This site on a Lactobacillus iron-sulfur cluster biosynthesis family protein poses a problem of mixed chemistry. A helical patch displays proline, alanine and methionine, while the neighboring loops carry acidic and other polar groups. A binder has to cover the nonpolar surface while making up for any water it strips from the polar atoms.

Target sequence: MSNSETVNVNIKSAAADKVKNQVEDGQIVLLSLNDGSNKYSDVGGSCAAGSRFQFVILDKQDPDFSIEVENNAGLKIYTSPAEMQYLGNDLVVDVKNAAMSLSDDSGVIDGAMTINEYKPSDQ

Starting nanobody (VHH): DVQLVESGGGSVQAGGSLRLSCAASGRIGSIEYRAWFRQAPGKEREFVVAIELDDGKTSYADSVKGRFTISVDNAKDTVYLQMNSLKPEDTAVYYCAAIRKNPYTGRYRIYWGLGTQVTVSS

All structures and binding effects described here come from computational prediction, not from experiment. Numbering is sequential along each chain, with no antibody scheme. Each step modifies the template, meaning the best design so far.

Initially, binder Tyr33 and Ile99 rest against target Ile67 and Pro81, and framework aromatics cover target Ala82 and Gln85. CDR3 runs along the target's N-terminal segment.

## Step 1: Larger rings in CDR3

Arg109→Tyr + Tyr111→Trp gives a large predicted loss. In the template, binder Arg109 hydrogen-bonds to target Ser4 and lies against Glu5, while binder Tyr111 only grazes target Asn3. The variant cannot be placed reliably. The added bulk may fit poorly, but neither change can be singled out.

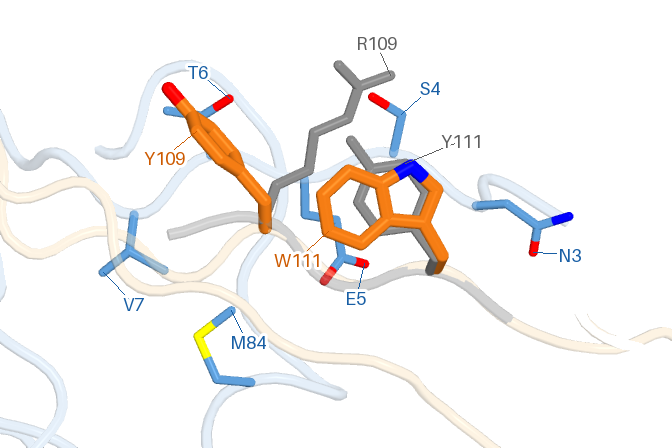
Arg109→Tyr + Tyr111→Trp overlaid on the template pose near target Asn3, Ser4 and Glu5, with old side chains gray, new ones orange and target residues blue. Throughout, dashed lines are the polar contacts of just the one model drawn; only those that persist from model to model count as bonds in the text.

## Step 2: Charge reversal in CDR2

Glu52→Arg is far superior by the score and joins the template. The glutamate has no stable partner, whereas the arginine hydrogen-bonds to target Ser66 and the Pro63 backbone. Binder Ser59 also gains a bond to target Asp64. A long, positive donor probably suits this acidic loop better than a carboxylate does.

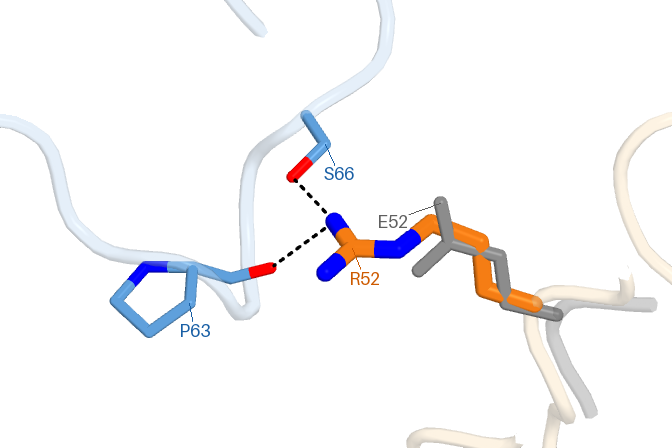
Glu52→Arg beside target Pro63 and Ser66.

## Step 3: Two hydroxyl side chains

Arg52→Tyr + Ile99→Thr is predicted to be severely damaging, and no dependable pose emerges. The pair removes the binder's new arginine and puts a smaller, polar residue where isoleucine meets target Ile67, Pro81 and Met84. Either could be responsible.

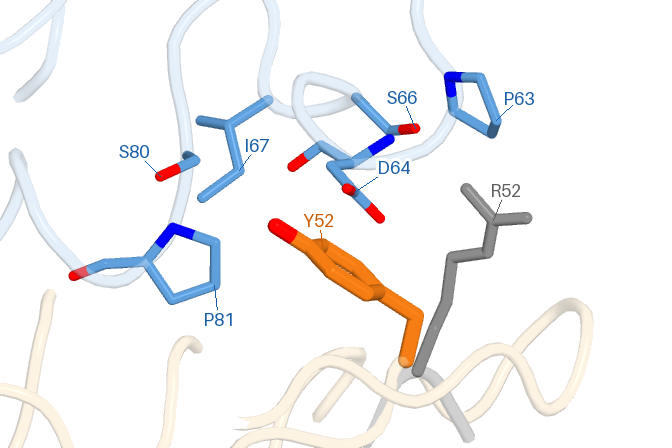
Arg52→Tyr overlaid on the template pose near target Pro63, Asp64 and Ser66.

## Step 4: Histidine at 110

Ile110→His is computed to be highly unfavorable. The isoleucine sits against target Met84, and with histidine the binding geometry becomes uncertain. A polar ring is probably a poor partner for that methionine.

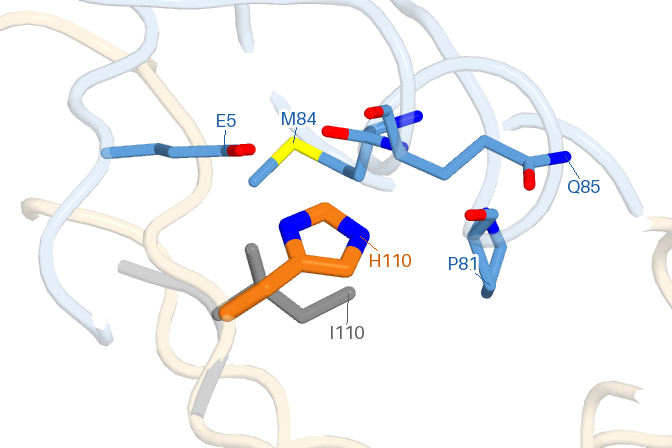
Ile110→His overlaid on the template pose near target Glu5 and Met84.

## Step 5: Replacing two basic residues

Arg34→Met + Lys57→Tyr brings a predicted gain, and both changes are carried forward. Binder position 34 has no lasting target contact before or after. At 57, tyrosine keeps the contact with target Pro63 and trades the salt bridge to Asp64 for packing and a hydrogen bond. The broader contact plausibly helps, although an indirect effect of the methionine cannot be excluded.

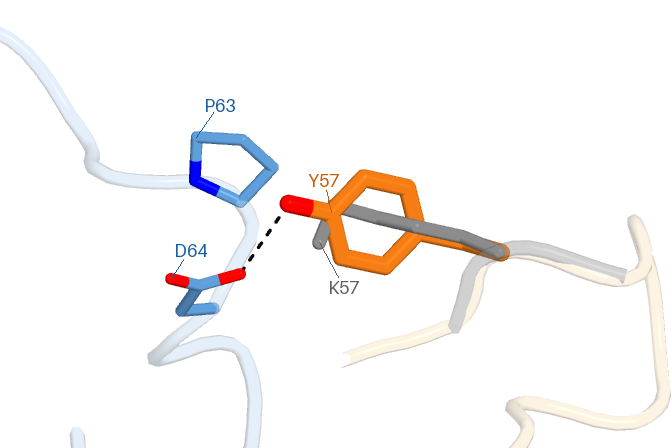
Lys57→Tyr beside target Pro63 and Asp64.

## Step 6: An acid in CDR1

With Tyr33→Asp, the design is far inferior by the score and has no trustworthy pose. The template's tyrosine hydrogen-bonds to target Ser66 and covers Ile67 and Pro81. Aspartate presumably leaves that nonpolar surface uncovered while bringing negative charge toward an acidic loop.

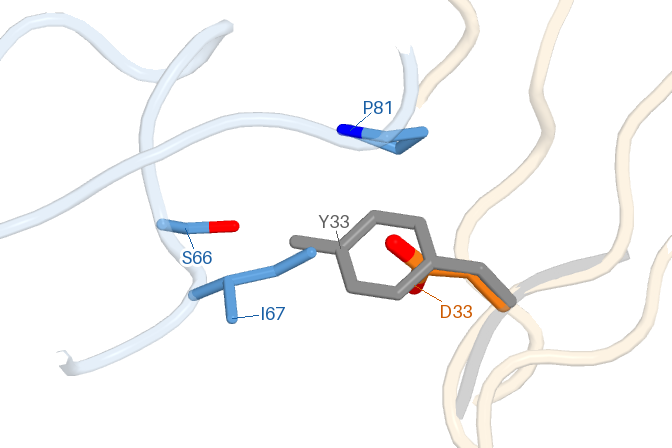
Tyr33→Asp overlaid on the template pose near target Ser66, Ile67 and Pro81.

## Step 7: Trimming two arginines

Arg107→Gly + Arg109→Ser is predicted to be tolerated, with no real gain, so the template stands. Glycine gives up packing against target Thr6 and Asn8 and a salt bridge to Glu70. Serine bonds to the target Ser4 backbone, binder Asn102 bonds to target Glu5, and binder Tyr108 reaches target Met84. These additions may offset the losses.

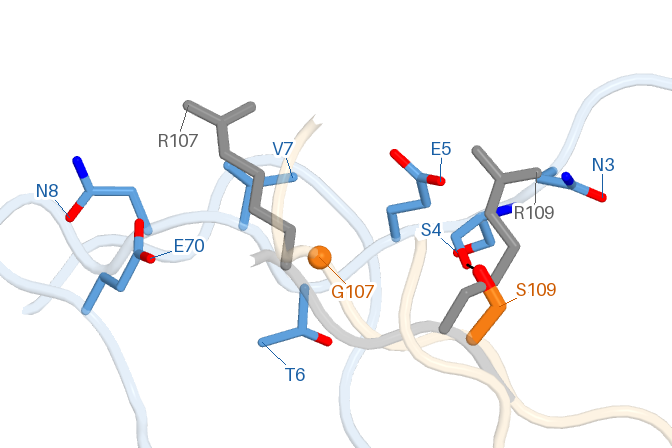
Arg107→Gly + Arg109→Ser beside target Ser4, Thr6, Asn8 and Glu70.

## Step 8: Another ring at 57

Tyr57→His leaves the score essentially level and is not adopted. Like tyrosine, histidine lies against target Pro63 and hydrogen-bonds to Asp64, and it adds a bond to the Pro63 backbone. Either hydrogen-bonding ring appears to serve here.

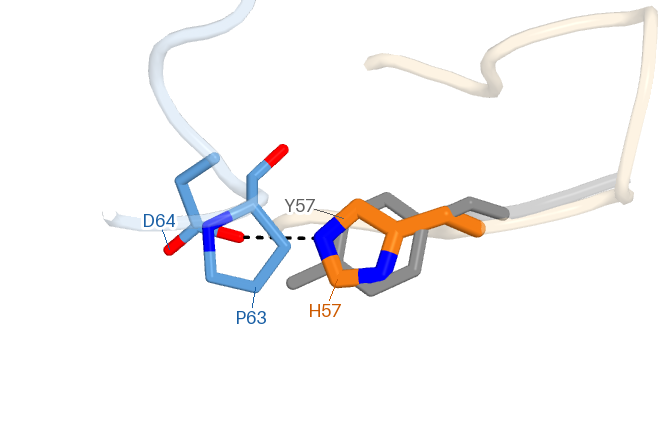
Tyr57→His beside target Pro63 and Asp64.

## Step 9: Two lysines in CDR3

For Thr105→Lys + Tyr108→Lys, the predicted loss is large. Binder Tyr108 covers target Ile67 and Glu68 and pairs backbones with Val7, but its replacement holds no stable contact. The pose shifts: binder position 105 moves from grazing target Glu70 to meeting Glu5, and binder Arg52 loses its bond to target Pro63. Removal of the ring is a likely cause, though it is not isolated.

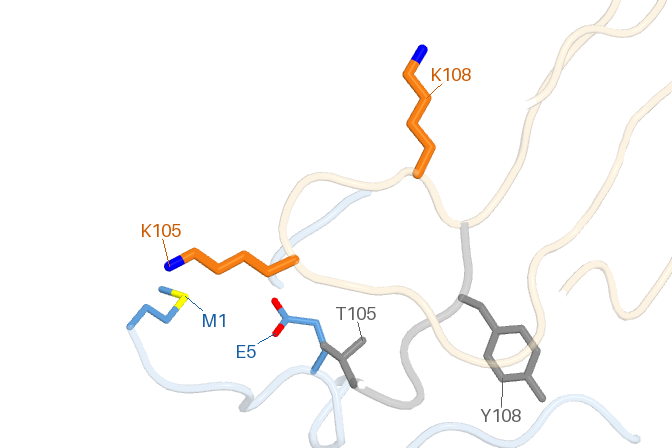
Thr105→Lys + Tyr108→Lys near target Met1 and Glu5, with the old binder overlaid on the new pose.

## Step 10: Smaller residues at 99 and 111

Ile99→Val + Tyr111→Thr is computed to be strongly unfavorable. Valine still touches target Pro81 but no longer reaches Ile67 or Met84. Since binder Tyr111 merely brushes target Ser2, an underfilled nonpolar patch is the simpler explanation, although the tyrosine could also support the loop's shape.

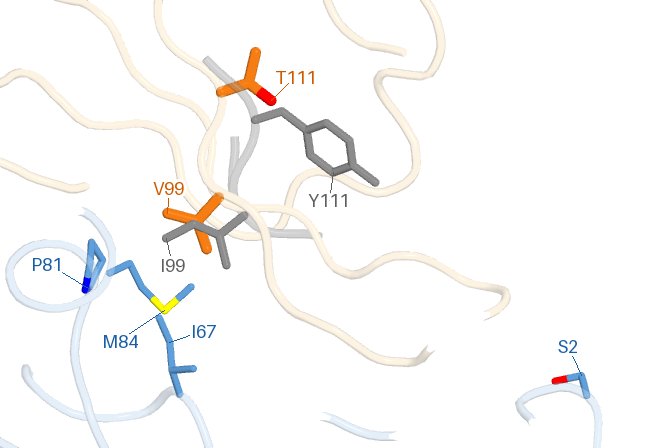
Ile99→Val + Tyr111→Thr beside target Ser2, Ile67, Pro81 and Met84.

## Step 11: Isoleucine and lysine in CDR3

Thr105→Ile + Arg109→Lys is computed to be about neutral and is not kept. Binder position 105 remains marginal, and lysine gives up the arginine's packing against target Ser4 and Glu5. The backbone bond from binder Tyr108 to target Val7 also disappears, suggesting that these contacts are dispensable.

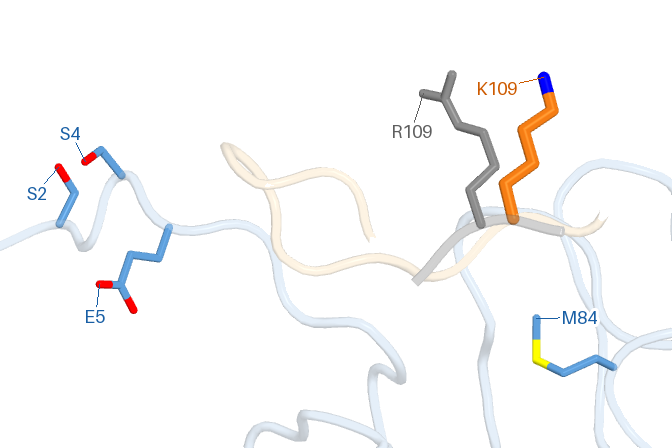
Arg109→Lys beside target Ser4, Glu5 and Met84.

## Step 12: Glycine at 52, leucine at 109

Arg52→Gly + Arg109→Leu is predicted to be very damaging. Glycine forfeits the hydrogen bonds to target Pro63 and Ser66, while leucine retains contact with target Glu5. Because earlier variants lose binder Arg109 without penalty, the change at 52 is the likelier cause.

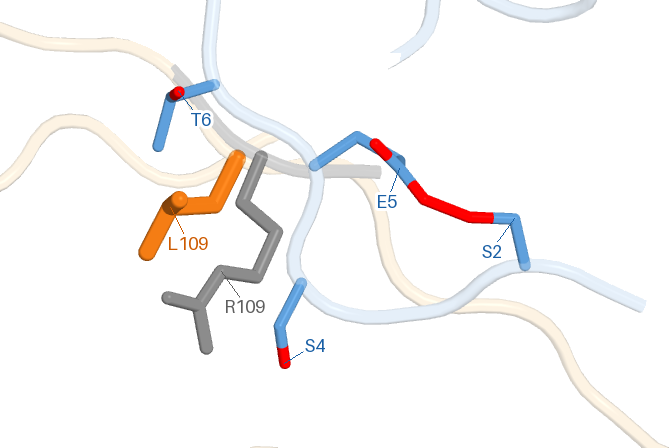
Arg109→Leu beside target Ser4 and Glu5.

## Step 13: Asparagine at 57, alanine at 109

Tyr57→Asn + Arg109→Ala is inferior to the template by the score. Asparagine preserves the hydrogen bond to target Asp64 but not the ring's packing against Pro63 and Asp64. Alanine makes only glancing contacts, and CDR3 loses interactions with target Thr6 and Val7. A hydrogen bond alone may be insufficient at 57, though both changes could contribute.

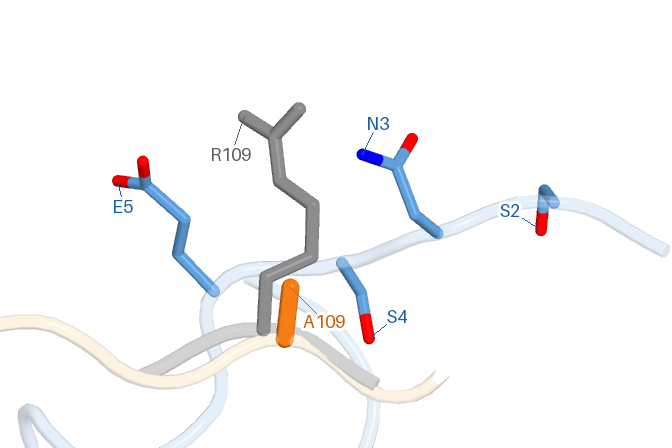
Arg109→Ala beside target Ser4 and Glu5.

## Step 14: Redistributing charge

Glu32→Arg + Arg107→Ile is predicted to be advantageous and becomes the template. Isoleucine keeps the contacts with target Thr6 and Asn8 without the Glu70 salt bridge. Binder Tyr108 loses its backbone bond to target Val7 but gains a hydrogen bond to Glu68 and contact with Met84, while binder Arg109 bonds to target Asn89. Binder position 32 has no stable partner in either form, though a positive charge might complement the acidic target from a distance. Neither change can take the credit alone.

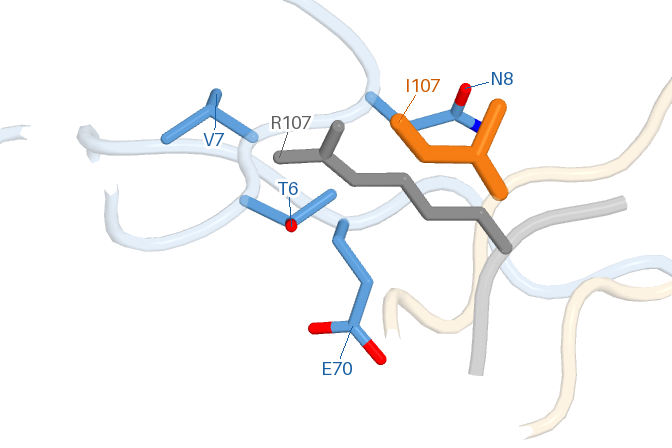
Arg107→Ile beside target Thr6, Asn8 and Glu70.

## Step 15: Tyrosine at 52, lysine at 108

Arg52→Tyr + Tyr108→Lys produces a steep predicted loss, with no reliable placement. The arginine that bonds to target Pro63 and Ser66 is gone, as is the ring covering target Ile67, Glu68 and Met84. Each change also appears in an earlier unfavorable pair, so both are suspect.

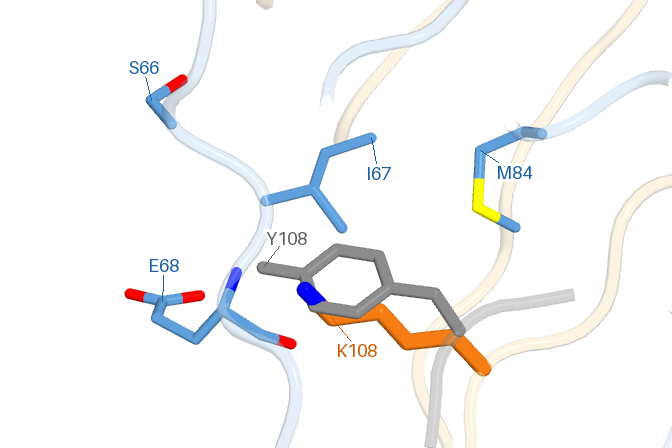
Tyr108→Lys overlaid on the template pose near target Ile67, Glu68 and Met84.

## Step 16: Serine at 57

Tyr57→Ser is computed to be sharply unfavorable. Serine has a hydroxyl but is apparently too short to engage target Pro63 and Asp64. Bonds from binder Tyr33 to target Ser66 and from binder Arg52 to target Pro63 vanish too, suggesting that the ring steadies its neighbors.

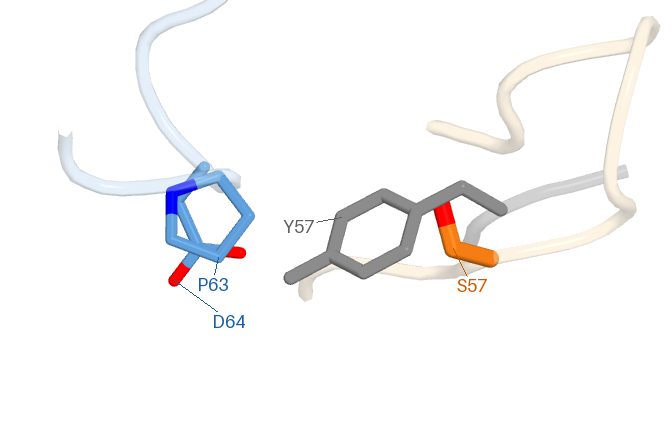
Tyr57→Ser beside target Pro63 and Asp64.

## Step 17: Removing a CDR2 acid

Asp54→Ser makes no appreciable difference to the score and is not retained. Neither residue engages the target steadily. Binder Tyr108 loses touch with target Met84, without evident cost.

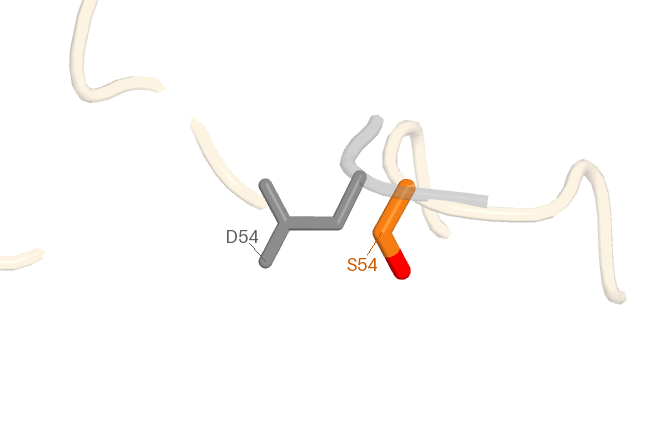
Asp54→Ser, with no target residue close enough to draw.

## Step 18: An amide in CDR1

Ser30→Asn is predicted to be tolerated but no better, and the template is unchanged. Both side chains are polar and neither has a persistent target contact, consistent with a position outside the interface.

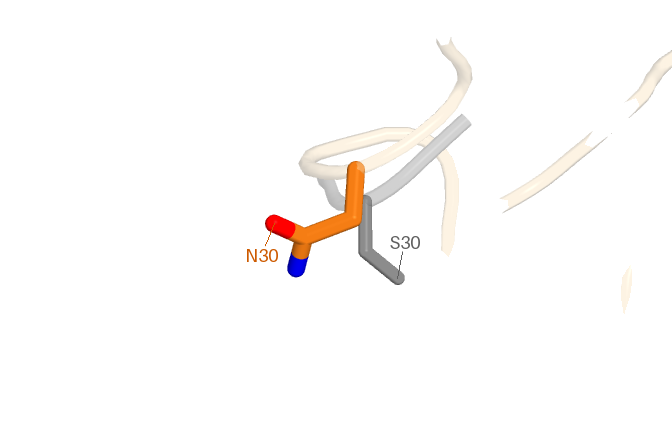
Ser30→Asn, with no target residue near enough to show.

## What this target wants

The best design is that of step 14, far superior to the start by the score and with a confidently modelled interface. It carries Glu32→Arg + Arg34→Met + Glu52→Arg + Lys57→Tyr + Arg107→Ile.

Final sequence: DVQLVESGGGSVQAGGSLRLSCAASGRIGSIRYMAWFRQAPGKEREFVVAIRLDDGYTSYADSVKGRFTISVDNAKDTVYLQMNSLKPEDTAVYYCAAIRKNPYTGIYRIYWGLGTQVTVSS

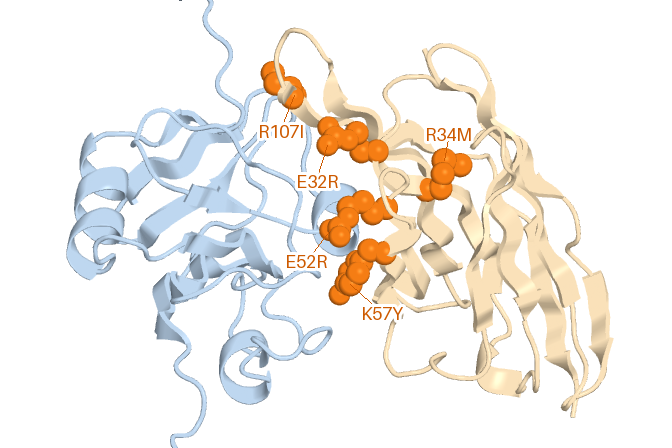
The final complex, with the target pale blue, the binder pale orange and side chains that differ from the start as orange spheres.

The predictions favor a well-filled nonpolar center. Binder Tyr33, Ile99, Tyr108 and Ile110 together cover target Ile67, Pro81 and Met84, with the tyrosines adding hydrogen bonds. Single changes support keeping the ring at 33 and the aliphatic chain at 110, while the evidence for 99 and 108 comes from pairs. Binder Phe37, Arg45, Phe47 and Trp112 contact the target helix but are untested.

Facing the target loop from Pro63 to Ser66, the predictions favor a binder with arginine at 52 and a hydrogen-bonding ring, tyrosine or histidine, at 57. They allow more freedom at binder positions 30, 54, 105 and 107, and at 109 in some combinations, and they do not require salt bridges to target Asp64 or Glu70. They weigh against shrinking the central side chains or making them more polar, replacing binder Arg52, or putting a short side chain at 57.